# Tuning a minibinder against a Micromonospora septum formation protein

The target was a septum formation family protein from Micromonospora, possibly just one domain of it, and the binder was an 81-residue minibinder.

Target sequence: TACTEAHRVETMHVGTLTGPGAEGATPPQPGSAGMRAAQTGCDTAVNKAVGADWRSGRLGLTVVLPSPQAWSGGARWYRCDVTEIASIDDTAVDLRTGSLRGALSGAAPLAYRCFNPKMVKDDIDEMAPVSCTAKHHAEFVGVWQAPDTSYAEFTRSTKRTHRACQTMIAKYARVPDNSQLDFRAGTIYYQPYEEEWRNGNRGVQCFLWISDRNLTRSMRNAGTKGLPVT

Starting binder: DDLEDDPEFDSLLEFFFKGGPFFKRIPESEVMRALKRKKFEKEEEKGSDELTREDKKEIFKEVKEELKEKFKELFGIEFDE

Co-folded model of the target and the binder:
Amino acid sequence: TACTEAHRVETMHVGTLTGPGAEGATPPQPGSAGMRAAQTGCDTAVNKAVGADWRSGRLGLTVVLPSPQAWSGGARWYRCDVTEIASIDDTAVDLRTGSLRGALSGAAPLAYRCFNPKMVKDDIDEMAPVSCTAKHHAEFVGVWQAPDTSYAEFTRSTKRTHRACQTMIAKYARVPDNSQLDFRAGTIYYQPYEEEWRNGNRGVQCFLWISDRNLTRSMRNAGTKGLPVT
Amino acid sequence: DDLEDDPEFDSLLEFFFKGGPFFKRIPESEVMRALKRKKFEKEEEKGSDELTREDKKEIFKEVKEELKEKFKELFGIEFDE
Repeated sequence: TACTEAHRVETMHVGTLTGPGAEGATPPQPGSAGMRAAQTGCDTAVNKAVGADWRSGRLGLTVVLPSPQAWSGGARWYRCDVTEIASIDDTAVDLRTGSLRGALSGAAPLAYRCFNPKMVKDDIDEMAPVSCTAKHHAEFVGVWQAPDTSYAEFTRSTKRTHRACQTMIAKYARVPDNSQLDFRAGTIYYQPYEEEWRNGNRGVQCFLWISDRNLTRSMRNAGTKGLPVT
Repeated sequence: DDLEDDPEFDSLLEFFFKGGPFFKRIPESEVMRALKRKKFEKEEEKGSDELTREDKKEIFKEVKEELKEKFKELFGIEFDE
């Protein structure tokens, strides 16, 4: 489908699997080395095409591999298909015209910015996007690439994940990354699901979180005056 | 941060933890921050960084009650024993 027509998916990259992941009789299975290699290739290519880590905005990435028939015929491509998603909490695909290239560059129209956590049926189940000039409690600060561990070890290492997101906050807000940082802001993060982790996704989406006051501006470059110890 | 290594920390997380795949981390962040704040306050009060077993019990109890009220105010949720 041409980019000038309404469409759900944009192919941003086609790569070629090589090495052990390309040597099996069947296409790489979920969780395999080949699937992880394709994920890495797509992350690199798509991040370059959109201008930042694709997890930093309303984008979805699907890694597509050849059919078993195409594989038996020698196909070793992988394809990186990108979608615009409705929100961080809703991967429903929006129809669009035009390209997603540069979507996180410049004006960055799809970039995650400010949010309020919202309850759904007694659970904290949604990050509601809001203007950074409206009253809010959360702001996206970046993507942390978690170490390559088992998913079980990752999910038990919440202290490390909190610290990593705090380091992201310190850079984002330009405040010292020291023992007082926990008194400036808390963290919220979204982690990959286990299946995504097995396929090589290590990107943790980090947010700063302020529980004790309303923010009415972005904390980007806010400094110690804008994000004080409290 | 010694209090985060205490088994009672996991108990606090389980008490506040309702589930939901995207938001389970808000209570953890708030618990960690509240414990650090209470630890700092207790250490300043005593003039020492040595906390007794009873000091730790008091800290965990105070944080639990404080956060129950905070989450009720922020999100309208109640936590039962």

The site combined strands, helices and loops. The target's strands presented P117, M119 and W209, along with the stretch from G186 to Y190. Its helices contributed T158, K159, H162, D182 and F183, and a loop carried S211 and D212. The binder lay across this surface mainly through its second helix, with further contacts from its third helix and from loops near both ends.

All structures and changes in binding described here came from computer predictions, with no laboratory measurement behind them. Each mutant was built on the running best, initially the starting binder, and compared with it.

## 1. E30V

E30V was predicted to be harmful. The glutamate, on the binder's second helix, had hydrogen bonded to the target's W209 and S211 while resting against the tryptophan. The mutant could not be placed confidently, probably because valine is shorter and has no polar group to accept those bonds.

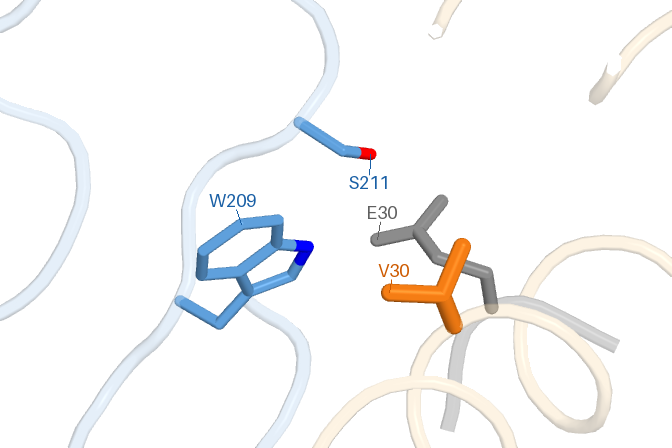
E30V beside target W209 and S211, with the old side chain gray, the new one orange and target residues blue. In every panel, a dashed line is a polar contact in that particular model; the text goes by what most predictions agree on, which may be fewer bonds.

## 2. F23Q

F23Q was predicted to be tolerated, with little change either way. The phenylalanine in helix 2 had leaned on target I124. The binder settled into a different position, where the glutamine met target Q191 and Y193 instead. One set of contacts apparently compensated for the other, and the starting binder remained the running best.

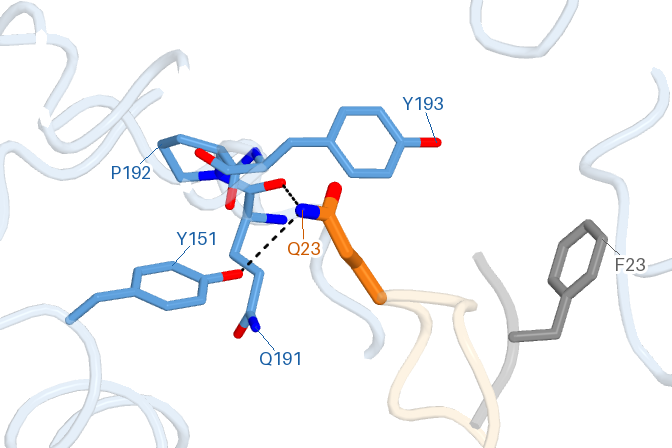
F23Q with target Y151, Q191, P192 and Y193, the old binder superimposed on the new pose.

## 3. E30H

Predicted affinity fell with E30H, and no reliable pose emerged. Histidine can form hydrogen bonds, but its ring differs from glutamate in shape and charge. Together with the valine result, this suggested that target W209 and S211 suited a flexible carboxylate, and that polarity alone was insufficient.

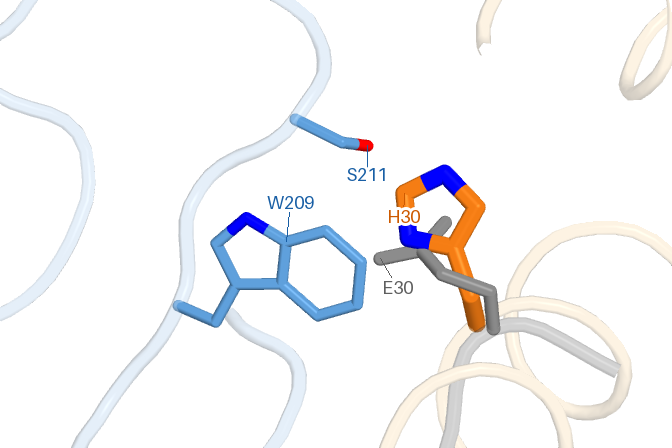
E30H next to target W209 and S211.

## 4. E4K/P21N/F40R

The triple mutant E4K/P21N/F40R was predicted to be damaging. In the binder's opening loop, E4 had formed a salt bridge with target K159. In helix 2, P21 had sat against target Y193 and F40 had grazed target F183. Reversing the charge at position 4 was a plausible cause, but with three substitutions and an uncertain pose, none could be singled out.

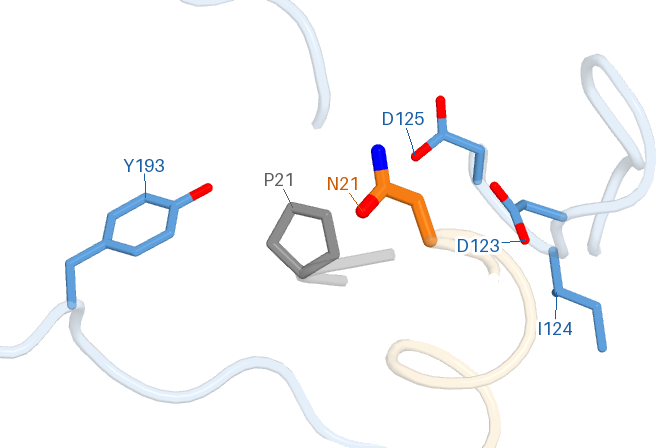
P21N near target D123, I124, D125 and Y193, with the mutant overlaid on the earlier pose.

## 5. E4R

On its own, E4R lowered predicted affinity and left the binder's placement unresolved. Like lysine in the previous mutant, arginine put a positive charge where glutamate had paired with target K159. Attraction probably gave way to repulsion.

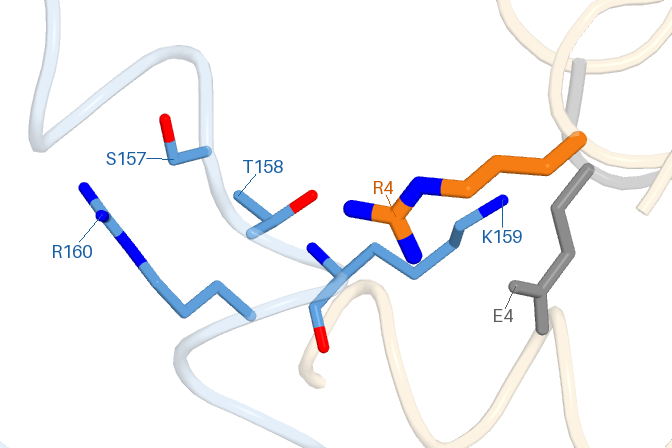
E4R near target S157, T158, K159 and R160, with the mutant overlaid on the earlier pose.

## 6. K36M

K36M was predicted to be harmful. This helix 2 lysine had lain against target D182 and F183, forming a salt bridge with the aspartate. Methionine offers a similarly long, flexible chain without the charge. No convincing complex was found, which suggested that the charged tip mattered.

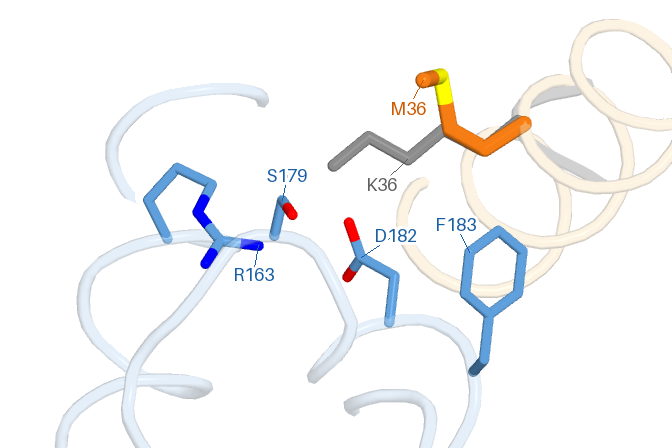
K36M near target R163, S179, D182 and F183, with the mutant overlaid on the earlier pose.

## 7. F23G/R25K/E28L

Predicted affinity dropped for F23G/R25K/E28L. All three positions lay in helix 2, where F23 had contacted target I124, R25 had brushed T187 and E28 had rested on T158. Glycine removed a side chain and may have loosened the helix, while leucine removed a charge. The pose was too uncertain to reveal new contacts, and the effects could not be separated.

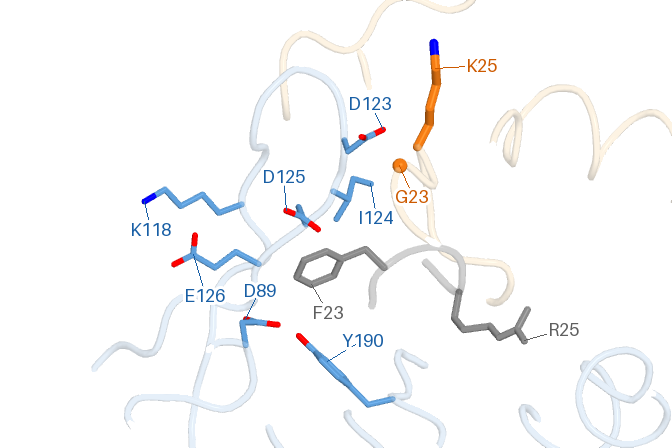
F23G and R25K near target D123 to E126 and Y190, with the mutant overlaid on the earlier pose.

## 8. R37W

R37W was predicted to be damaging. The arginine in helix 2 had lain against target F183, and an aromatic partner might seem a natural replacement. Yet the mutant had no dependable pose. Tryptophan may have been too bulky and rigid here, or the positive charge may have been useful near the phenyl ring.

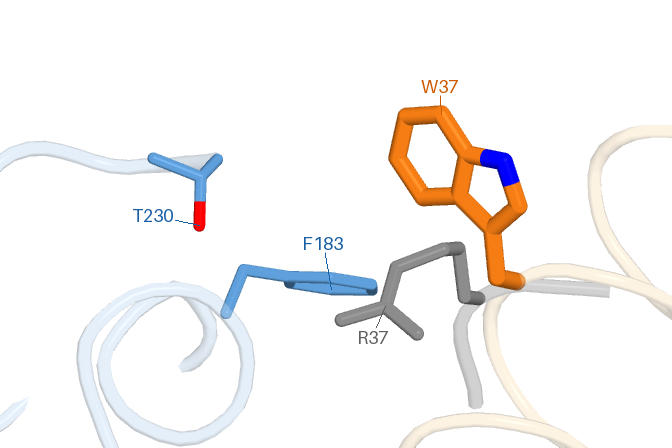
R37W beside target F183 and T230.

## 9. G20S

Predicted affinity rose with G20S. The glycine, in the loop just before helix 2, had made no lasting contact with the target. Serine reached target D123 and hydrogen bonded to its backbone. The binder also moved, bringing its E28 against target H162, so the benefit may have come from both the new bond and the new seating. This mutant became the running best.

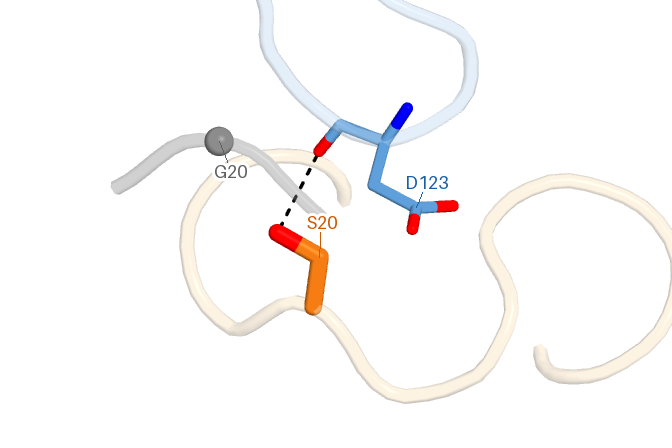
G20S with target D123, the old binder superimposed on the new pose.

## 10. F22L/R25T/E50K

F22L/R25T/E50K was predicted to be helpful. In helix 2, F22 had contacted target D125, E126 and Y190. Leucine kept E126 and Y190 but exchanged D125 for I124 and M127, fitting neighbors for an aliphatic side chain. R25 had touched target Y189 and Y190 and hydrogen bonded to the latter, whereas the shorter threonine retained only the Y189 contact. Position 50, in a loop, had no persistent target contact before or after.

Elsewhere on the binder, F23 met target I124, and E28 left H162 and hydrogen bonded to Y189. Binder R33 traded contacts with A185 and G186 for a salt bridge to D212. Smaller side chains may have let the helix settle better, though no single substitution could take the credit. All three were carried forward.

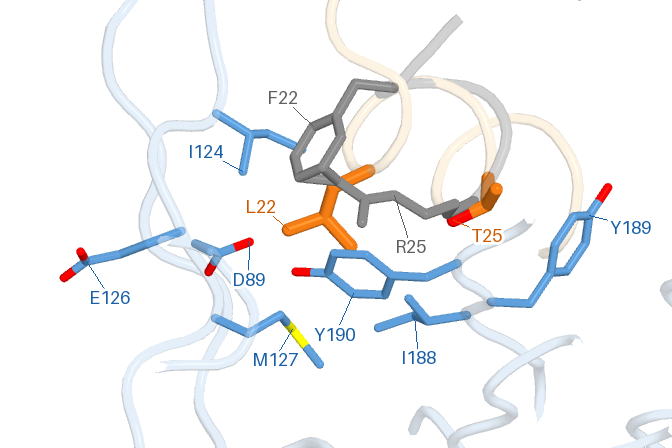
F22L and R25T among target I124, E126, M127, Y189 and Y190.

## 11. M32R

With M32R, predicted affinity rose sharply. The methionine in helix 2 had rested against target K159 and H162. Arginine preserved both contacts and added a hydrogen bond to target T158, so a long chain with a polar tip seemed to suit this spot despite the neighboring lysine.

Binder R33 also gained contact with target F183 while giving up its bond to the D182 backbone, and binder E4 no longer lay against K159. This mutant became the running best.

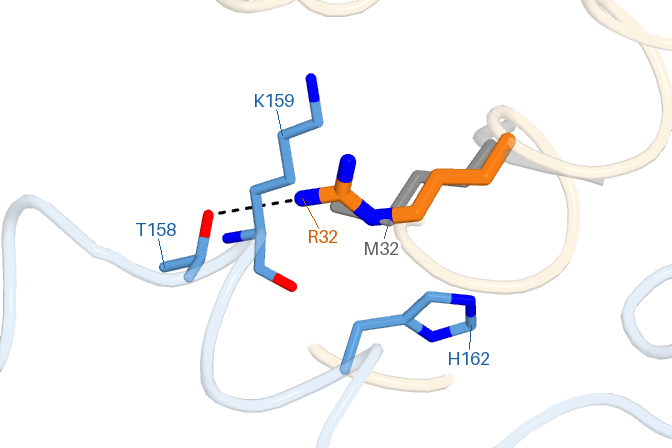
M32R beside target T158, K159 and H162.

## 12. E28N/S29M/K36V

E28N/S29M/K36V was predicted to be severely damaging. Each substitution replaced a polar anchor on helix 2. E28 had hydrogen bonded to target T158 and Y189, S29 had nestled against G186 and T187 and bonded to the T187 backbone, and K36 had paired with D182. Asparagine may have fallen short, methionine may have crowded the strand, and valine could not form a salt bridge. No trustworthy pose remained to distinguish these explanations.

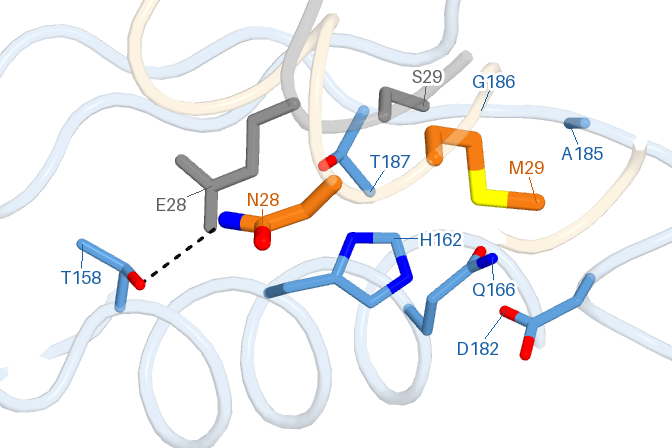
E28N and S29M near target T158, H162, G186 and T187.

## 13. F75E

Predicted affinity fell steeply with F75E. From helix 3, the phenylalanine had covered target M119 and W209, whereas glutamate only skimmed M119. Binder I77 lost its hold on M119 too, and R32 parted from K159. New contacts, including binder L74 with W209 and F79 with N116, did not compensate. A charged side chain was probably a poor match for this hydrophobic patch.

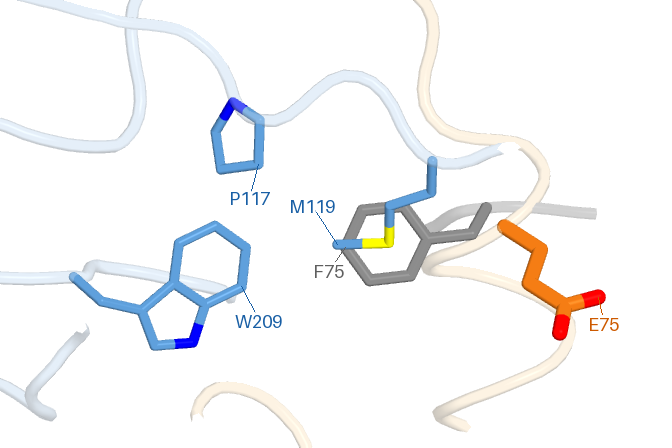
F75E with target P117, M119 and W209.

## 14. K36A

K36A was predicted to be harmful. Alanine hardly reached target D182 and F183, and the salt bridge disappeared. Binder L22 also lost E126 and M127, while R33 slipped off F183, although R33 and F23 found other contacts. As with methionine, the missing charge was a likely cause, here compounded by lost length.

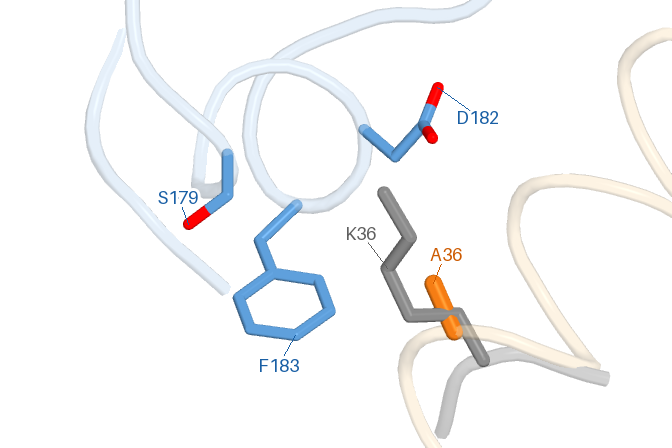
K36A near target S179, D182 and F183.

## 15. K36Q

K36Q was predicted to be very harmful. Glutamine still touched target F183 but did not engage D182. Binder E28 lost its bond to Y189, and R33 again left F183 for the D182 backbone. Every replacement for K36 had lacked a positive charge, pointing to the salt bridge as the common loss. The contacts did not clearly explain why glutamine fared worse than alanine.

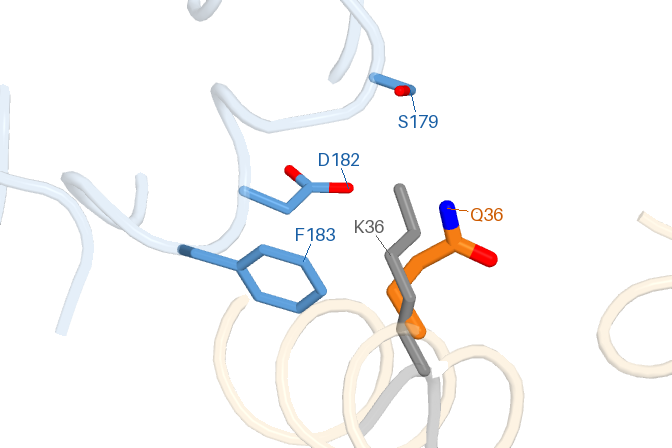
K36Q near target S179, D182 and F183.

## 16. F40K

F40K brought a large fall in predicted affinity. In the running best, this helix 2 phenylalanine had no regular target contact. Lysine reached target F183, but binder R33 lost that same ring, and the links from binder D5 to K159 and from E28 to Y189 disappeared. Another positive charge near binder R33, K36 and R37 may have disturbed the helix or its seating, which could also have applied to the earlier F40R.

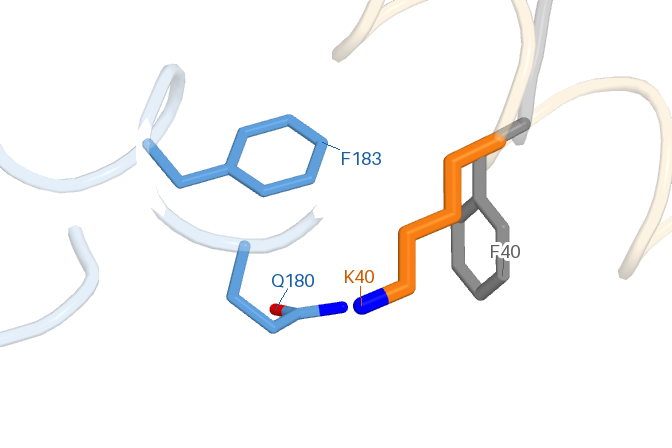
F40K beside target Q180 and F183.

## 17. I77N

I77N was predicted to be damaging. The isoleucine, in the loop after helix 3, had sat against target M119, and asparagine made only glancing contact. As at nearby position 75, a polar side chain seemed unable to replace hydrophobic cover for this methionine.

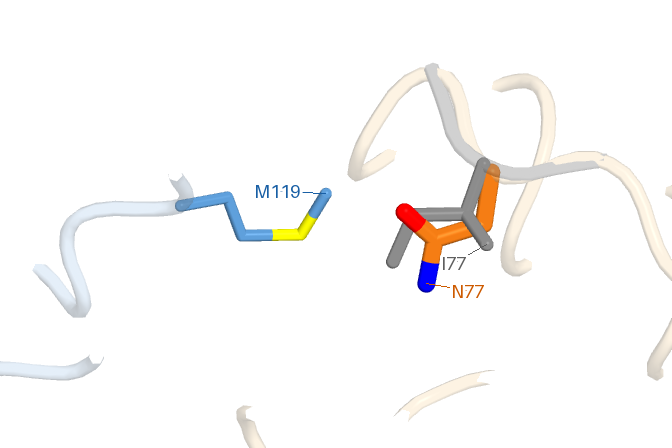
I77N next to target M119.

## 18. F23V/R37E/K70G

Predicted affinity fell heavily for F23V/R37E/K70G, and its pose could not be established. Binder F23 had no stable target contact by this stage. R37, however, had lain against target F183 and hydrogen bonded to the T230 backbone, while K70 in helix 3 had bonded to S211. The charge reversal at 37 and the loss of the side chain at 70 were plausible causes, but neither was tested alone.

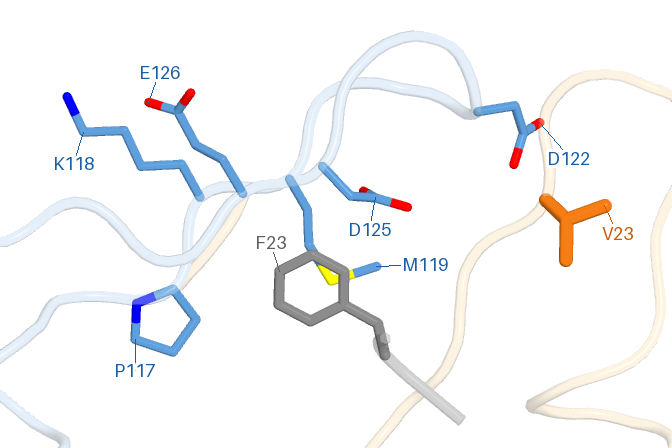
F23V near target P117, M119, D122, D125 and E126, with the mutant overlaid on the earlier pose.

## What the predictions favor

The best design overall was mutant 11, carrying G20S/F22L/R25T/M32R/E50K. It had a confidently modelled interface and much higher predicted affinity than the starting binder.

Final binder: DDLEDDPEFDSLLEFFFKGSPLFKTIPESEVRRALKRKKFEKEEEKGSDKLTREDKKEIFKEVKEELKEKFKELFGIEFDE

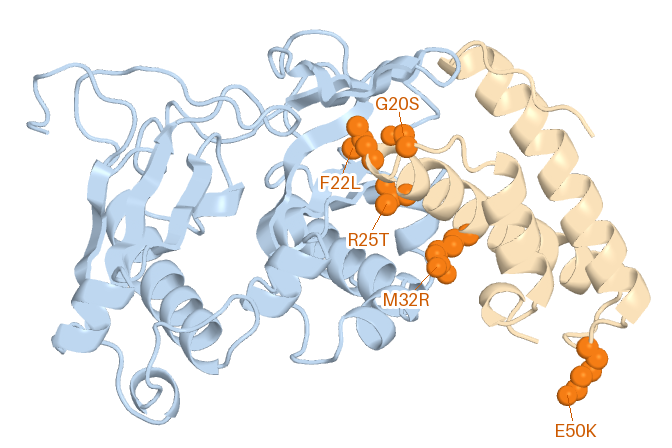
The final complex, with the target pale blue, the binder pale orange and side chains that differ from the start as orange spheres.

The predictions favored a binder whose second helix offered well-placed polar groups. The clearest preferences were glutamate at 30 for target W209 and S211, arginine at 32 for T158, K159 and H162, and lysine at 36 for D182. Arginines at 33 and 37 met target F183 and T230, with R33 also pairing with D212. Binder E28 bonded to T158 and Y189, S29 to the T187 backbone, and K70 to S211, although these positions were never varied alone.

Hydrophobic side chains suited the target's strands. Binder F75 and I77 covered M119, F75 and I26 met W209, and L22 lay against M127 and Y190, with T25 nearby on Y189. Serine was preferred to glycine at 20 and bonded to target D125 in the final model. Acidic character near the binder's start also seemed useful, though in the end D5 paired with target K159 and E4 sat close to the like charge of D182.

The changes to avoid, by these predictions, were losing the charge at 30 or 36, putting polar side chains at 75 or 77, placing tryptophan at 37, and introducing a positive charge at 4 or 40.